# Side-chain swaps in a nanobody against a resolvase-type recombinase domain

The nanobody covered a mostly helical surface on a resolvase/invertase-type recombinase catalytic domain-containing protein from Gammaproteobacteria. One stretch of this surface offered histidine, phenylalanine, glutamate and asparagine, and another set isoleucine and threonine among acidic and basic side chains. Every structure and binding effect below was computed rather than measured.

Target sequence: MKYKGYVSSREFGGMSIPVPAQNSCIREYVSQKNGTFILPNLESSFDNCFHQLFEALNVLHEGDMIVMYSLTMLPDGIKLETFIDKCKQKKIGLAFVLENISISKNFSKILDELESYKLSKLELNLDEWKLLVEQYY

Starting nanobody (114 residues): DVQLQESGGGLVQAGGSLRLSCAASGSISDLSLVGWWRQAPGKEREFVARILNGTNIKLADSVKGRFTISIDSAENTLALQMNRLKPEDTAVYYCFAFKYDDYWGQGTQVTVSS

Folding the sequences together gives this model.
């Protein structure tokens, strides 16, 4: 199973995590899963730019995964909907190291839950969020 | 860069129809998201209809059953067929596209008179 890394120099979820630390975390996650890690290209520093995230979808195939540090790195709104729709069409999964969450199916049921989580993330326990997502995947 | 050009706006009586078209400078079928937004005077820009990844269509509740969105690959255009128009549909209609970057058209005025 191939895991394409995604890293960004921008803040996400109120965090500023250095790119080398993101890369180390996602690489270790993939190693623990006995996966094949594909090096990320660095995302643009421009606000609301997701070039490398969407490019990862172009180079991956059914059964492959995109791995990133946190689900708070995902786009918002219509860009999130577009990204999730493409993941579903190509059957590409998502993994989030900080939250310890892996999403590989039933994306259409989870889209609203992901948006709800992002809106209320400061109040959610990560274990409870993981349980909720796994019920729908 | 993708350039977008709207056409087909105008004045129409309530209950009438209009067809908006949006021409793109690149292949419209290669865009991740295409759609229509509108802005009435004194209001925020609002969603009307969009197509995700060439196949996934959504329309706003206020236009469902009256409007249809489509891609004409031969003409390389995005279309919005607007039927049973109401005065509340009066707005500037903007074509929008996304692939890596956001692209907006200049807008076309639709005026529905009663």
């Amino acid at each position: 199973m191939k895991y394409k890394g995604y890293v960004s120099s921008r803040e996400f979820g109120g965090m500023s995590i250095p790119v080398p630390a993101q890369n180390s975390c996602i690489r270790e996650y993939v190693s623990q899963k006995n996966g094949t890690f594909i090096l990320p290209n660095l995302e643009s520093s421009f606000d609301n730019c997701f070039h490398q995230l969407f490019e990862a979808l172009n180079v991956l195939h059914e059964g492959d995964m995109i791995v990133m540090y946190s689900l708070t790195m995902l786009p918002d709104g219509i860009k999130l909907e577009t990204f999730i729709d493409k993941c579903k069409q190509k059957k590409i999964g998502l993994a989030f190291v900080l939250e310890n969450i892996s999403i590989s199916k039933n994306f259409s049921k989870i889209l609203d839950e992901l948006e709800s989580y992002k809106l209320s993330k400061l109040e959610l326990n990560l274990d409870e969020w993981k349980l909720l997502v796994e019920q729908y995947y | 860069d993708v350039q977008l050009q709207e056409s087909g706006g105008g004045l129409v009586q309530a209950g009438g129809s209009l067809r908006l078209s949006c021409a793109a400078s690149g292949s419209i079928s290669d865009l991740s998201l295409v759609g229509w937004w509108r802005q009435a005077p004194g209001k925020e820009r609002e969603f009307v209809a969009r197509i995700l990844n060439g196949t996934n269509i959504k329309l706003a509740d206020s236009v469902k059953g009256r409007f249809t969105i489509s891609i004409d690959s031969a003409e390389n255009t995005l279309a919005l067929q607007m039927n049973r128009l109401k005065p509340e549909d009066t707005a500037v209609y903007y074509c929008f596209a996304f692939k890596y970057d956001d692209y907006w058209g200049q807008g076309t005025q639709v005026t529905v008179s009663s």

Residues are numbered sequentially along each chain, not by an antibody scheme. Every swap was made in the binder, on the best design so far, called the parent.

## Trial 1

Arg50 to Trp, Phe98 to Trp and Asp101 to Tyr were combined. In CDR2, Arg50 had touched target Ile78 and formed a salt bridge with Glu81. In CDR3, Phe98 had rested on target Phe54 and Lys79, while Asp101 had no lasting contact. By the model's reckoning, the variant was a weaker binder than the parent. It could not be placed reliably, and no single swap could be blamed.

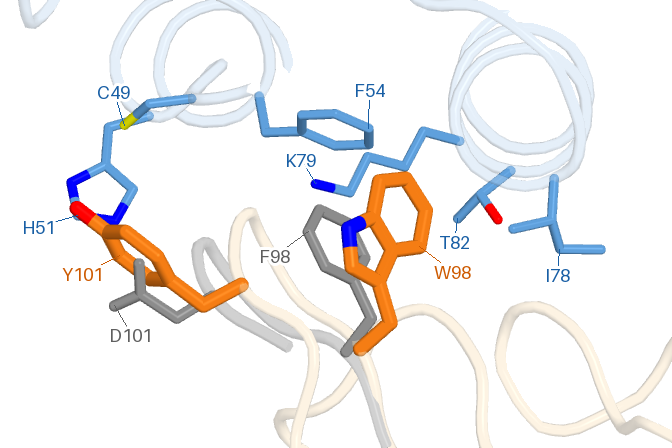
Phe98 to Trp and Asp101 to Tyr, overlaid on the parent's pose near target Phe54 and Lys79, with old side chains gray, new ones orange and target residues blue. Dashes in these pictures mark polar contacts in a single prediction; a bond that most other predictions lack is treated as absent in the text.

## Trial 2

Leu33 to Pro changed a CDR1 residue that lay against target Ile78. Introducing it decreased the predicted affinity, and the binding mode became uncertain. Proline restricts the backbone and lacks an amide hydrogen, which may have distorted the loop.

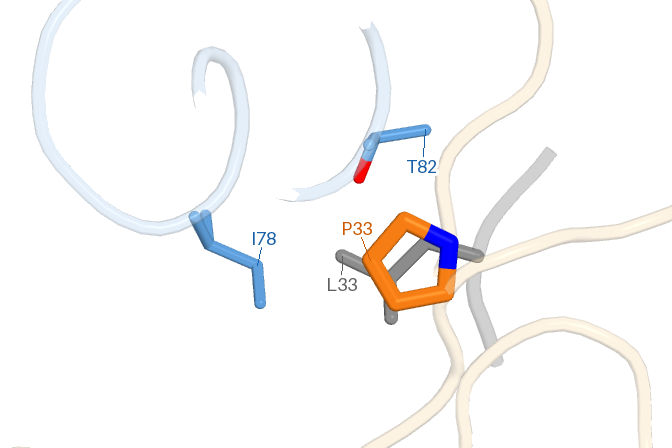
Leu33 to Pro beside target Ile78 and Thr82.

## Trial 3

Phe98 to Leu replaced the ring that met target Phe54 and Lys79. The swap was predicted to be unfavorable for binding. No dependable pose emerged. Leucine is hydrophobic too, but probably could not reproduce the broad, flat face of phenylalanine.

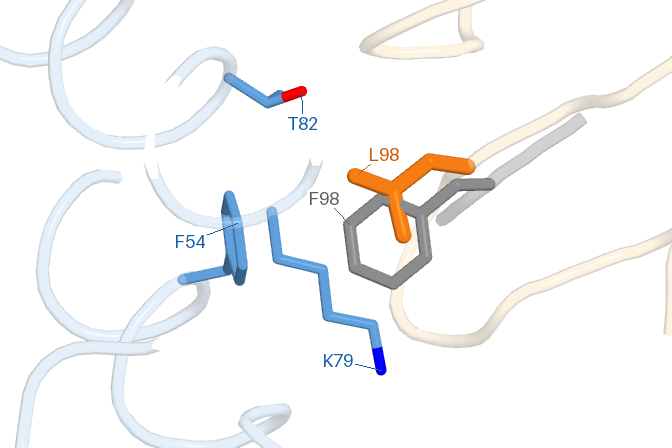
Phe98 to Leu near target Phe54, Lys79 and Thr82.

## Trial 4

Leu33 to Ala, Leu52 to Phe and Phe98 to His came together. Leu33 had touched target Ile78, Leu52 in CDR2 had lain across Glu81, Thr82 and Asp85, and Phe98 had met Phe54 and Lys79. The model rated this variant a weaker binder than the parent. Its placement was unresolved, leaving no contacts to explain the loss.

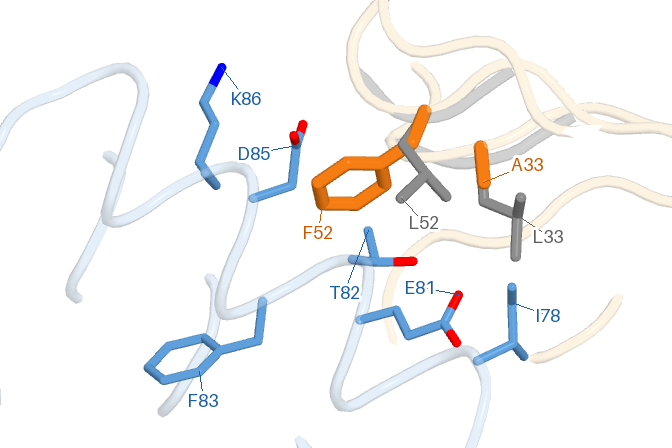
Leu52 to Phe and Leu33 to Ala, overlaid on the parent's pose near target Ile78, Glu81, Thr82 and Asp85.

## Trial 5

Leu33 to Ala, on its own, shortened the side chain facing target Ile78. It greatly increased the predicted affinity, and the variant became the parent.

Ala33 still touched Ile78, and contacts appeared elsewhere. Binder Lys58 formed a salt bridge with target Glu81, binder Phe96 reached Ile78, and binder Phe98 reached Thr82. Removing bulk without proline's backbone constraint may have let the surfaces settle closer. Trial 4 had contained this same swap, so its companions there had evidently masked the benefit.

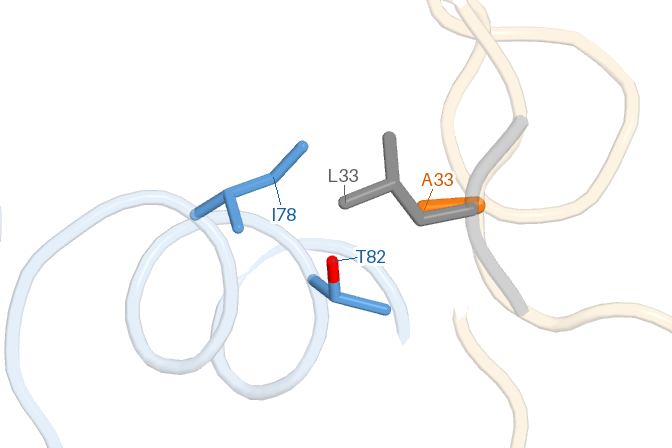
Leu33 to Ala beside target Ile78 and Thr82.

## Trial 6

Ser32 to Asp altered a CDR1 residue that only grazed target Thr82. The swap was favorable for predicted binding and was carried forward. Asp32 lay against target Lys86 and formed a salt bridge with it. That pairing of opposite charges apparently outweighed the loss of a hydrogen bond from binder Asn53 to the Thr82 backbone.

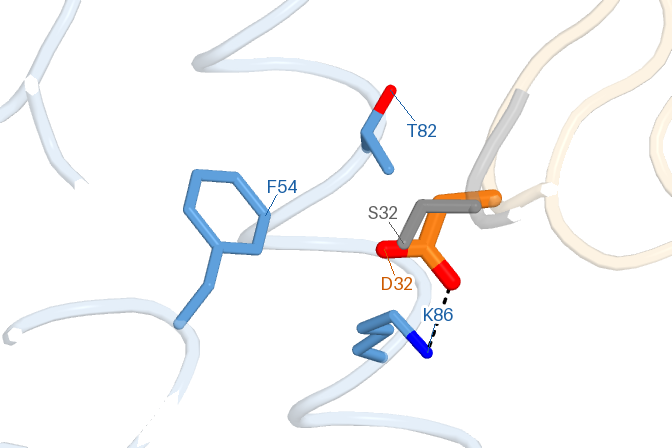
Ser32 to Asp near target Thr82 and Lys86.

## Trial 7

Asn53 to Gln, Phe98 to Ala and Tyr100 to His were made together. Asn53 in CDR2 had hydrogen-bonded to target Asp85 and touched Lys86, and Phe98 had covered Phe54, Lys79 and Thr82. Tyr100 in CDR3 had leaned on target His51 and Phe54, hydrogen-bonding to Glu55 and Asn58 and, through backbone, to His51.

The variant was computed to be a far weaker binder than the parent. It had no trustworthy pose. Shrinking both aromatic residues plausibly removed much of the buried surface, though the swaps were not separated.

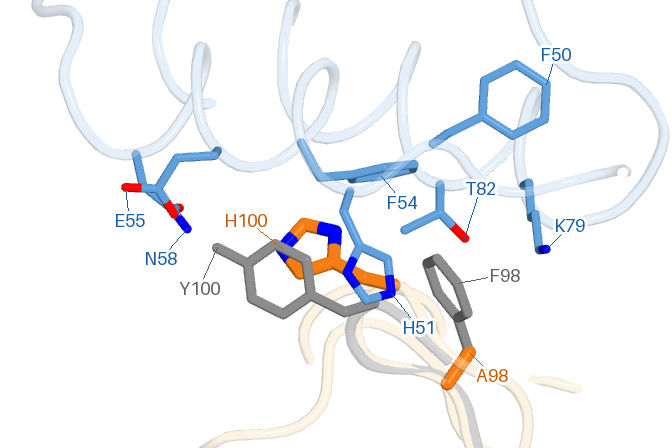
Tyr100 to His and Phe98 to Ala, overlaid on the parent's pose near target His51, Phe54, Glu55 and Lys79.

## Trial 8

Leu52 to Ile moved the branch point of a side chain touching target Ile78, Glu81, Thr82 and Asp85. This left the predicted affinity about unchanged, and the parent was kept. Ile52 retained all but the Ile78 contact, suggesting that either isomer could cover this part of the helix.

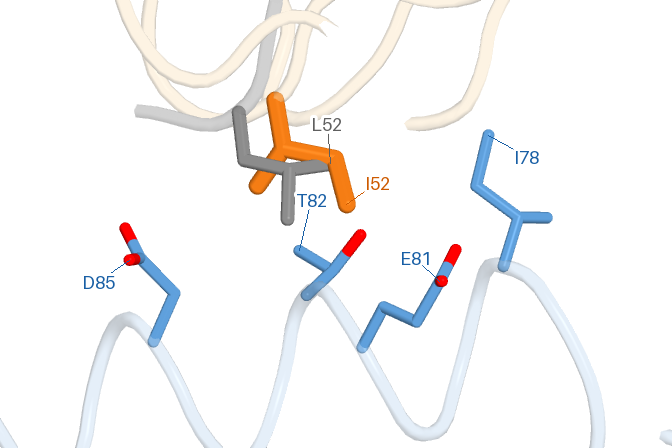
Leu52 to Ile against target Ile78, Glu81, Thr82 and Asp85.

## Trial 9

Asn53 to Tyr, Phe96 to Glu and Asp102 to Gln were combined. Asn53 had engaged target Asp85 and Lys86. In CDR3, Phe96 had rested on Ile78 and Asp102 had only brushed Lys79. The set was predicted to be strongly unfavorable for binding.

Tyr53 spread over target Thr82, Asp85 and Lys86, and Gln102 reached Ile78, but Glu96 scarcely met it. The binder's framework Trp37 lost Ile78, and its Asp32 traded the Lys86 salt bridge for contact with Thr82. The broken ion pair and a charge beside hydrophobic Ile78 could both have contributed.

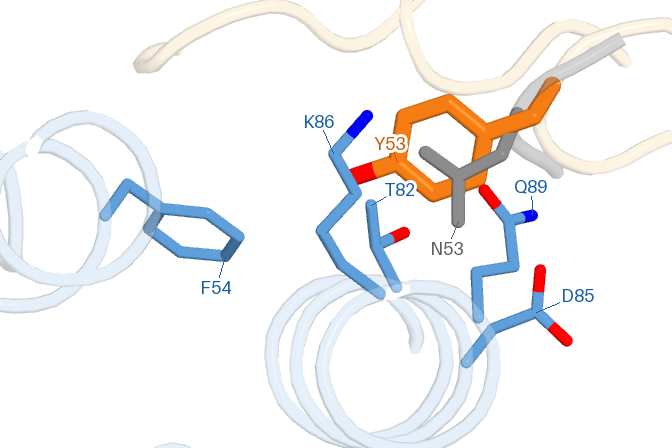
Asn53 to Tyr near target Thr82, Asp85 and Lys86.

## Trial 10

Arg50 to Trp, now alone, replaced the residue that touched target Ile78 and paired with Glu81. By the model's reckoning, the variant was a far weaker binder than the parent.

Trp50 touched both residues but could form no salt bridge. Binder Trp37 lost Ile78 and Leu52 lost Thr82 and Asp85, although Asn53 regained its bond to the Thr82 backbone. The missing charge probably mattered, and the rigid ring may also have displaced its neighbors.

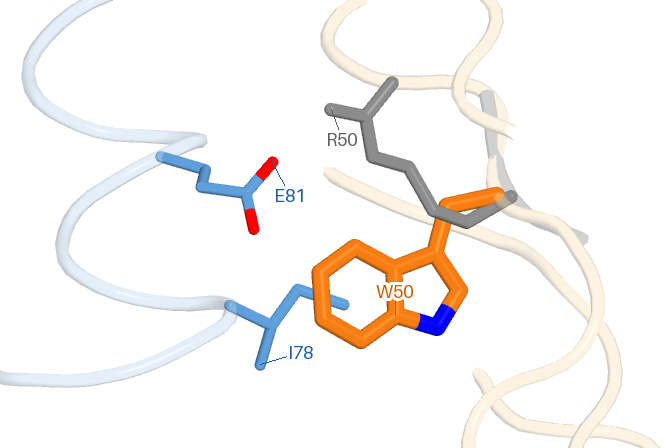
Arg50 to Trp beside target Ile78 and Glu81.

## Trial 11

Leu52 to Ile, Asn53 to Leu and Gly54 to Asn changed consecutive CDR2 residues. Leu52 had spanned target Ile78, Glu81, Thr82 and Asp85, Asn53 had bonded to Asp85 and touched Lys86, and Gly54 had no stable contact. Introducing them increased the predicted affinity, and all three entered the parent.

Ile52 behaved as in trial 8. Leu53 lay against target Asp85 and Lys86 without the hydrogen bond, Asn54 found no steady partner, and binder Asn56 packed less against Asp85. Since Ile52 alone had been neutral, the gain may have come from Leu53 covering the carbon portions of those charged side chains, or from Asn54 shaping the loop. Neither swap was isolated.

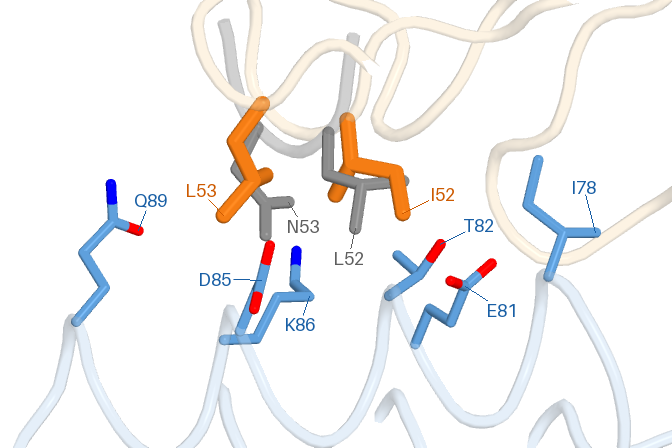
Leu52 to Ile and Asn53 to Leu along target Glu81, Thr82, Asp85 and Lys86.

## Trial 12

Asp32 to Ser, Ala33 to Asp and Tyr100 to Val came together. Asp32 had paired with target Lys86, Ala33 had touched Ile78, and Tyr100 had engaged His51, Phe54, Glu55 and Asn58. The combination was strongly unfavorable for predicted binding. No reliable arrangement was found. Undoing the salt bridge, putting a charge by Ile78 and removing the ring were all plausible costs.

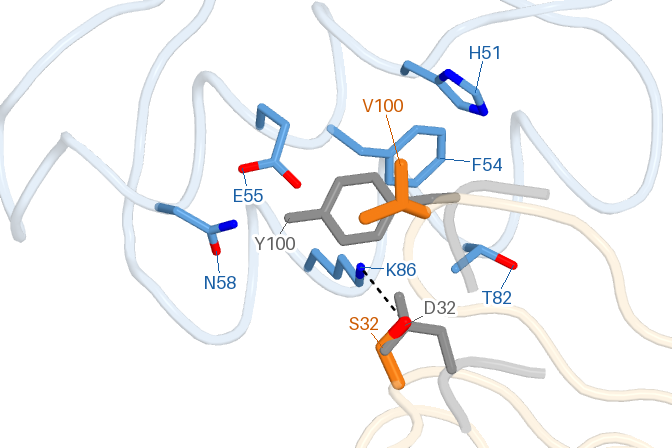
Tyr100 to Val and Asp32 to Ser near target His51, Phe54, Glu55, Asn58 and Lys86.

## Trial 13

Tyr100 to Glu replaced a residue that lay on target His51, Phe54 and Glu55 and hydrogen-bonded to Glu55 and Asn58. The model judged the variant a weaker binder than the parent. Glu100 made only a backbone hydrogen bond to His51. Losing both ring and hydroxyl probably explained this, perhaps with repulsion from Glu55.

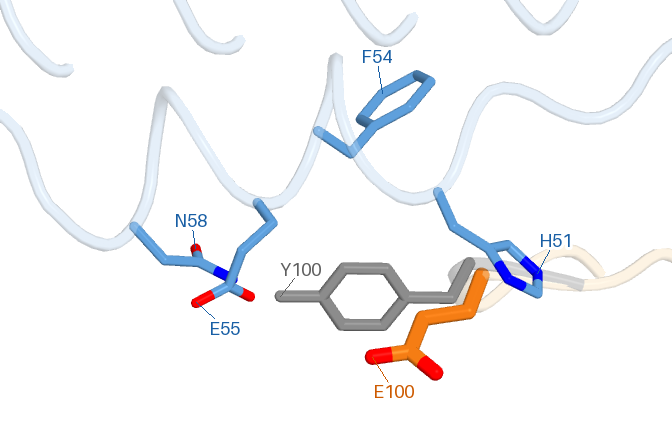
Tyr100 to Glu near target His51, Phe54, Glu55 and Asn58.

## Trial 14

Ile52 to Thr, Phe96 to Leu and Phe98 to Asp were combined. Ile52 had covered target Glu81, Thr82 and Asp85, Phe96 had met Ile78, and Phe98 had met Phe54, Lys79 and Thr82. Introducing them sharply decreased the predicted affinity. The pose was uncertain. Each swap reduced hydrophobic surface, a possible shared cause.

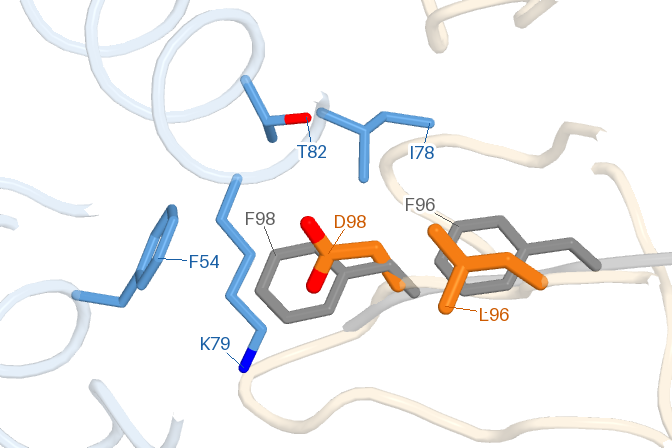
Phe98 to Asp and Phe96 to Leu near target Phe54, Ile78, Lys79 and Thr82.

## Trial 15

Phe98 to Trp, by itself, enlarged the ring lying on target Phe54, Lys79 and Thr82. It was predicted to be strongly unfavorable for binding. Trp98 touched the same residues, so the contacts did not explain the loss. Together with the leucine result, it suggested a site closely fitted to phenylalanine's size and shape.

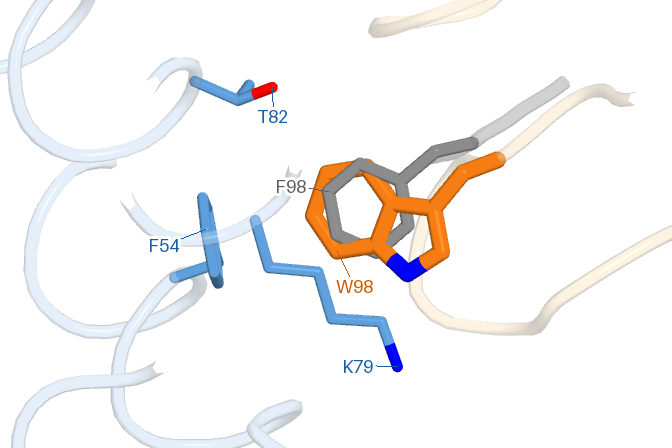
Phe98 to Trp against target Phe54, Lys79 and Thr82.

## Trial 16

Arg50 to Ile, Ile52 to Glu and Phe98 to Tyr were made together. Arg50 had engaged target Ile78 and Glu81, Ile52 had lain over Glu81, Thr82 and Asp85, and Phe98 over Phe54, Lys79 and Thr82. The variant was modelled as a far weaker binder than the parent. Its position could not be established. Removing a positive charge and adding a negative one near Glu81 and Asp85 may have been costly, while the tyrosine's part remained unknown.

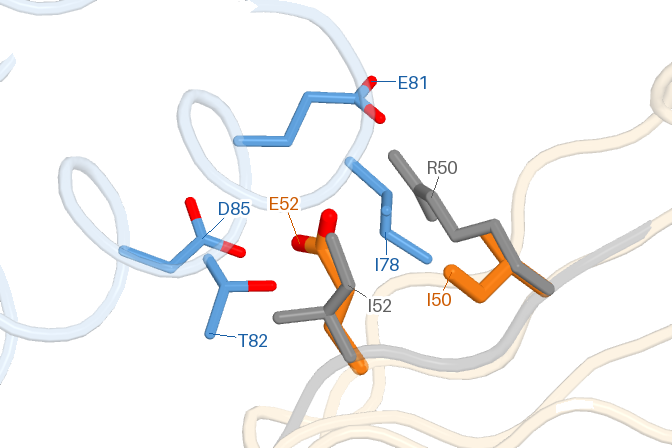
Ile52 to Glu and Arg50 to Ile, overlaid on the parent's pose near target Ile78, Glu81 and Asp85.

## Trial 17

Leu53 to Val shortened the side chain resting on target Asp85 and Lys86. This decreased the predicted affinity. Val53 made no lasting contact, binder Ile52 lost Thr82, and binder Asn56 lost its hydrogen bond to Asp85, which binder Thr55 now touched. Valine seemed too short to reach the helix, and the loop may have shifted in response.

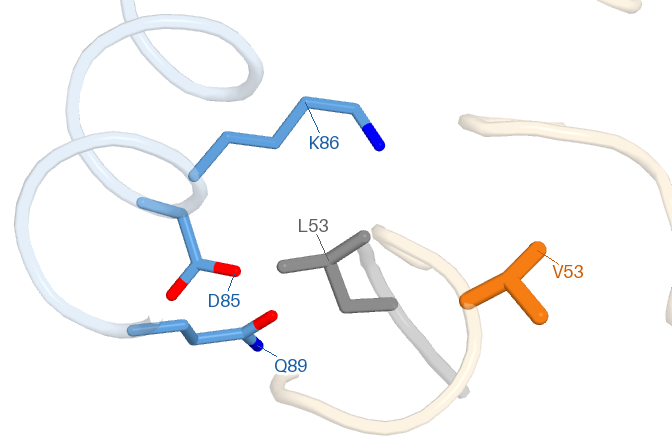
Leu53 to Val near target Asp85, Lys86 and Gln89.

## Trial 18

Arg50 to Asn put a short, neutral amide in place of the residue touching target Ile78 and pairing with Glu81. The swap was strongly unfavorable for predicted binding. Asn50 still met Ile78, but the salt bridge disappeared, as did binder Trp37's contact with Ile78. With both a bulky and a small neutral replacement faring poorly, arginine's charge and reach were the likely common factor.

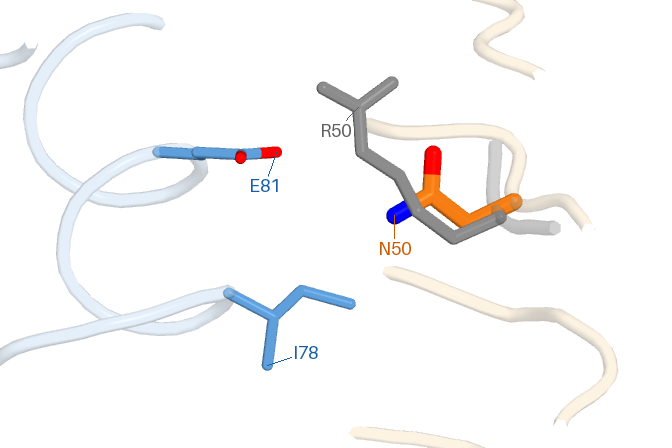
Arg50 to Asn beside target Ile78 and Glu81.

## What the target wants from a binder

The best design came from trial 11 and carried Ser32 to Asp, Leu33 to Ala, Leu52 to Ile, Asn53 to Leu and Gly54 to Asn. It was predicted to bind far better than the start, with a confidently modelled interface.

Final sequence: DVQLQESGGGLVQAGGSLRLSCAASGSISDLDAVGWWRQAPGKEREFVARIILNTNIKLADSVKGRFTISIDSAENTLALQMNRLKPEDTAVYYCFAFKYDDYWGQGTQVTVSS

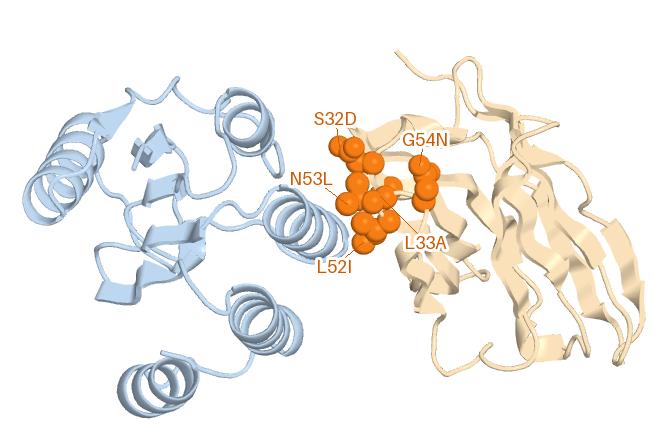
The final complex, with the target pale blue, the binder pale orange and side chains that differ from the start as orange spheres.

The predictions favored a close fit around target Ile78, with a small alanine at binder position 33 and Trp37 and Phe96 alongside. They favored phenylalanine at 98, against target Phe54, Lys79 and Thr82, and tyrosine at 100, whose ring covered His51 and Phe54 while its hydroxyl could bond to Glu55 and Asn58. Leucine or isoleucine suited position 52, and leucine suited 53 better than valine.

Around that core, the favored design matched the target's charges. Binder Arg50 and Lys58 paired with target Glu81, Asp32 with Lys86, and Asp102 with Lys79, while Asn56 hydrogen-bonded to Asp85. Of these, positions 32 and 50 were supported by single swaps.

The predictions argued against proline or the bulkier leucine at 33, neutral replacements at 50, leucine or tryptophan at 98, and glutamate at 100. Acidic residues facing target Ile78 or Glu81 also looked unpromising, although they were tried only in combinations.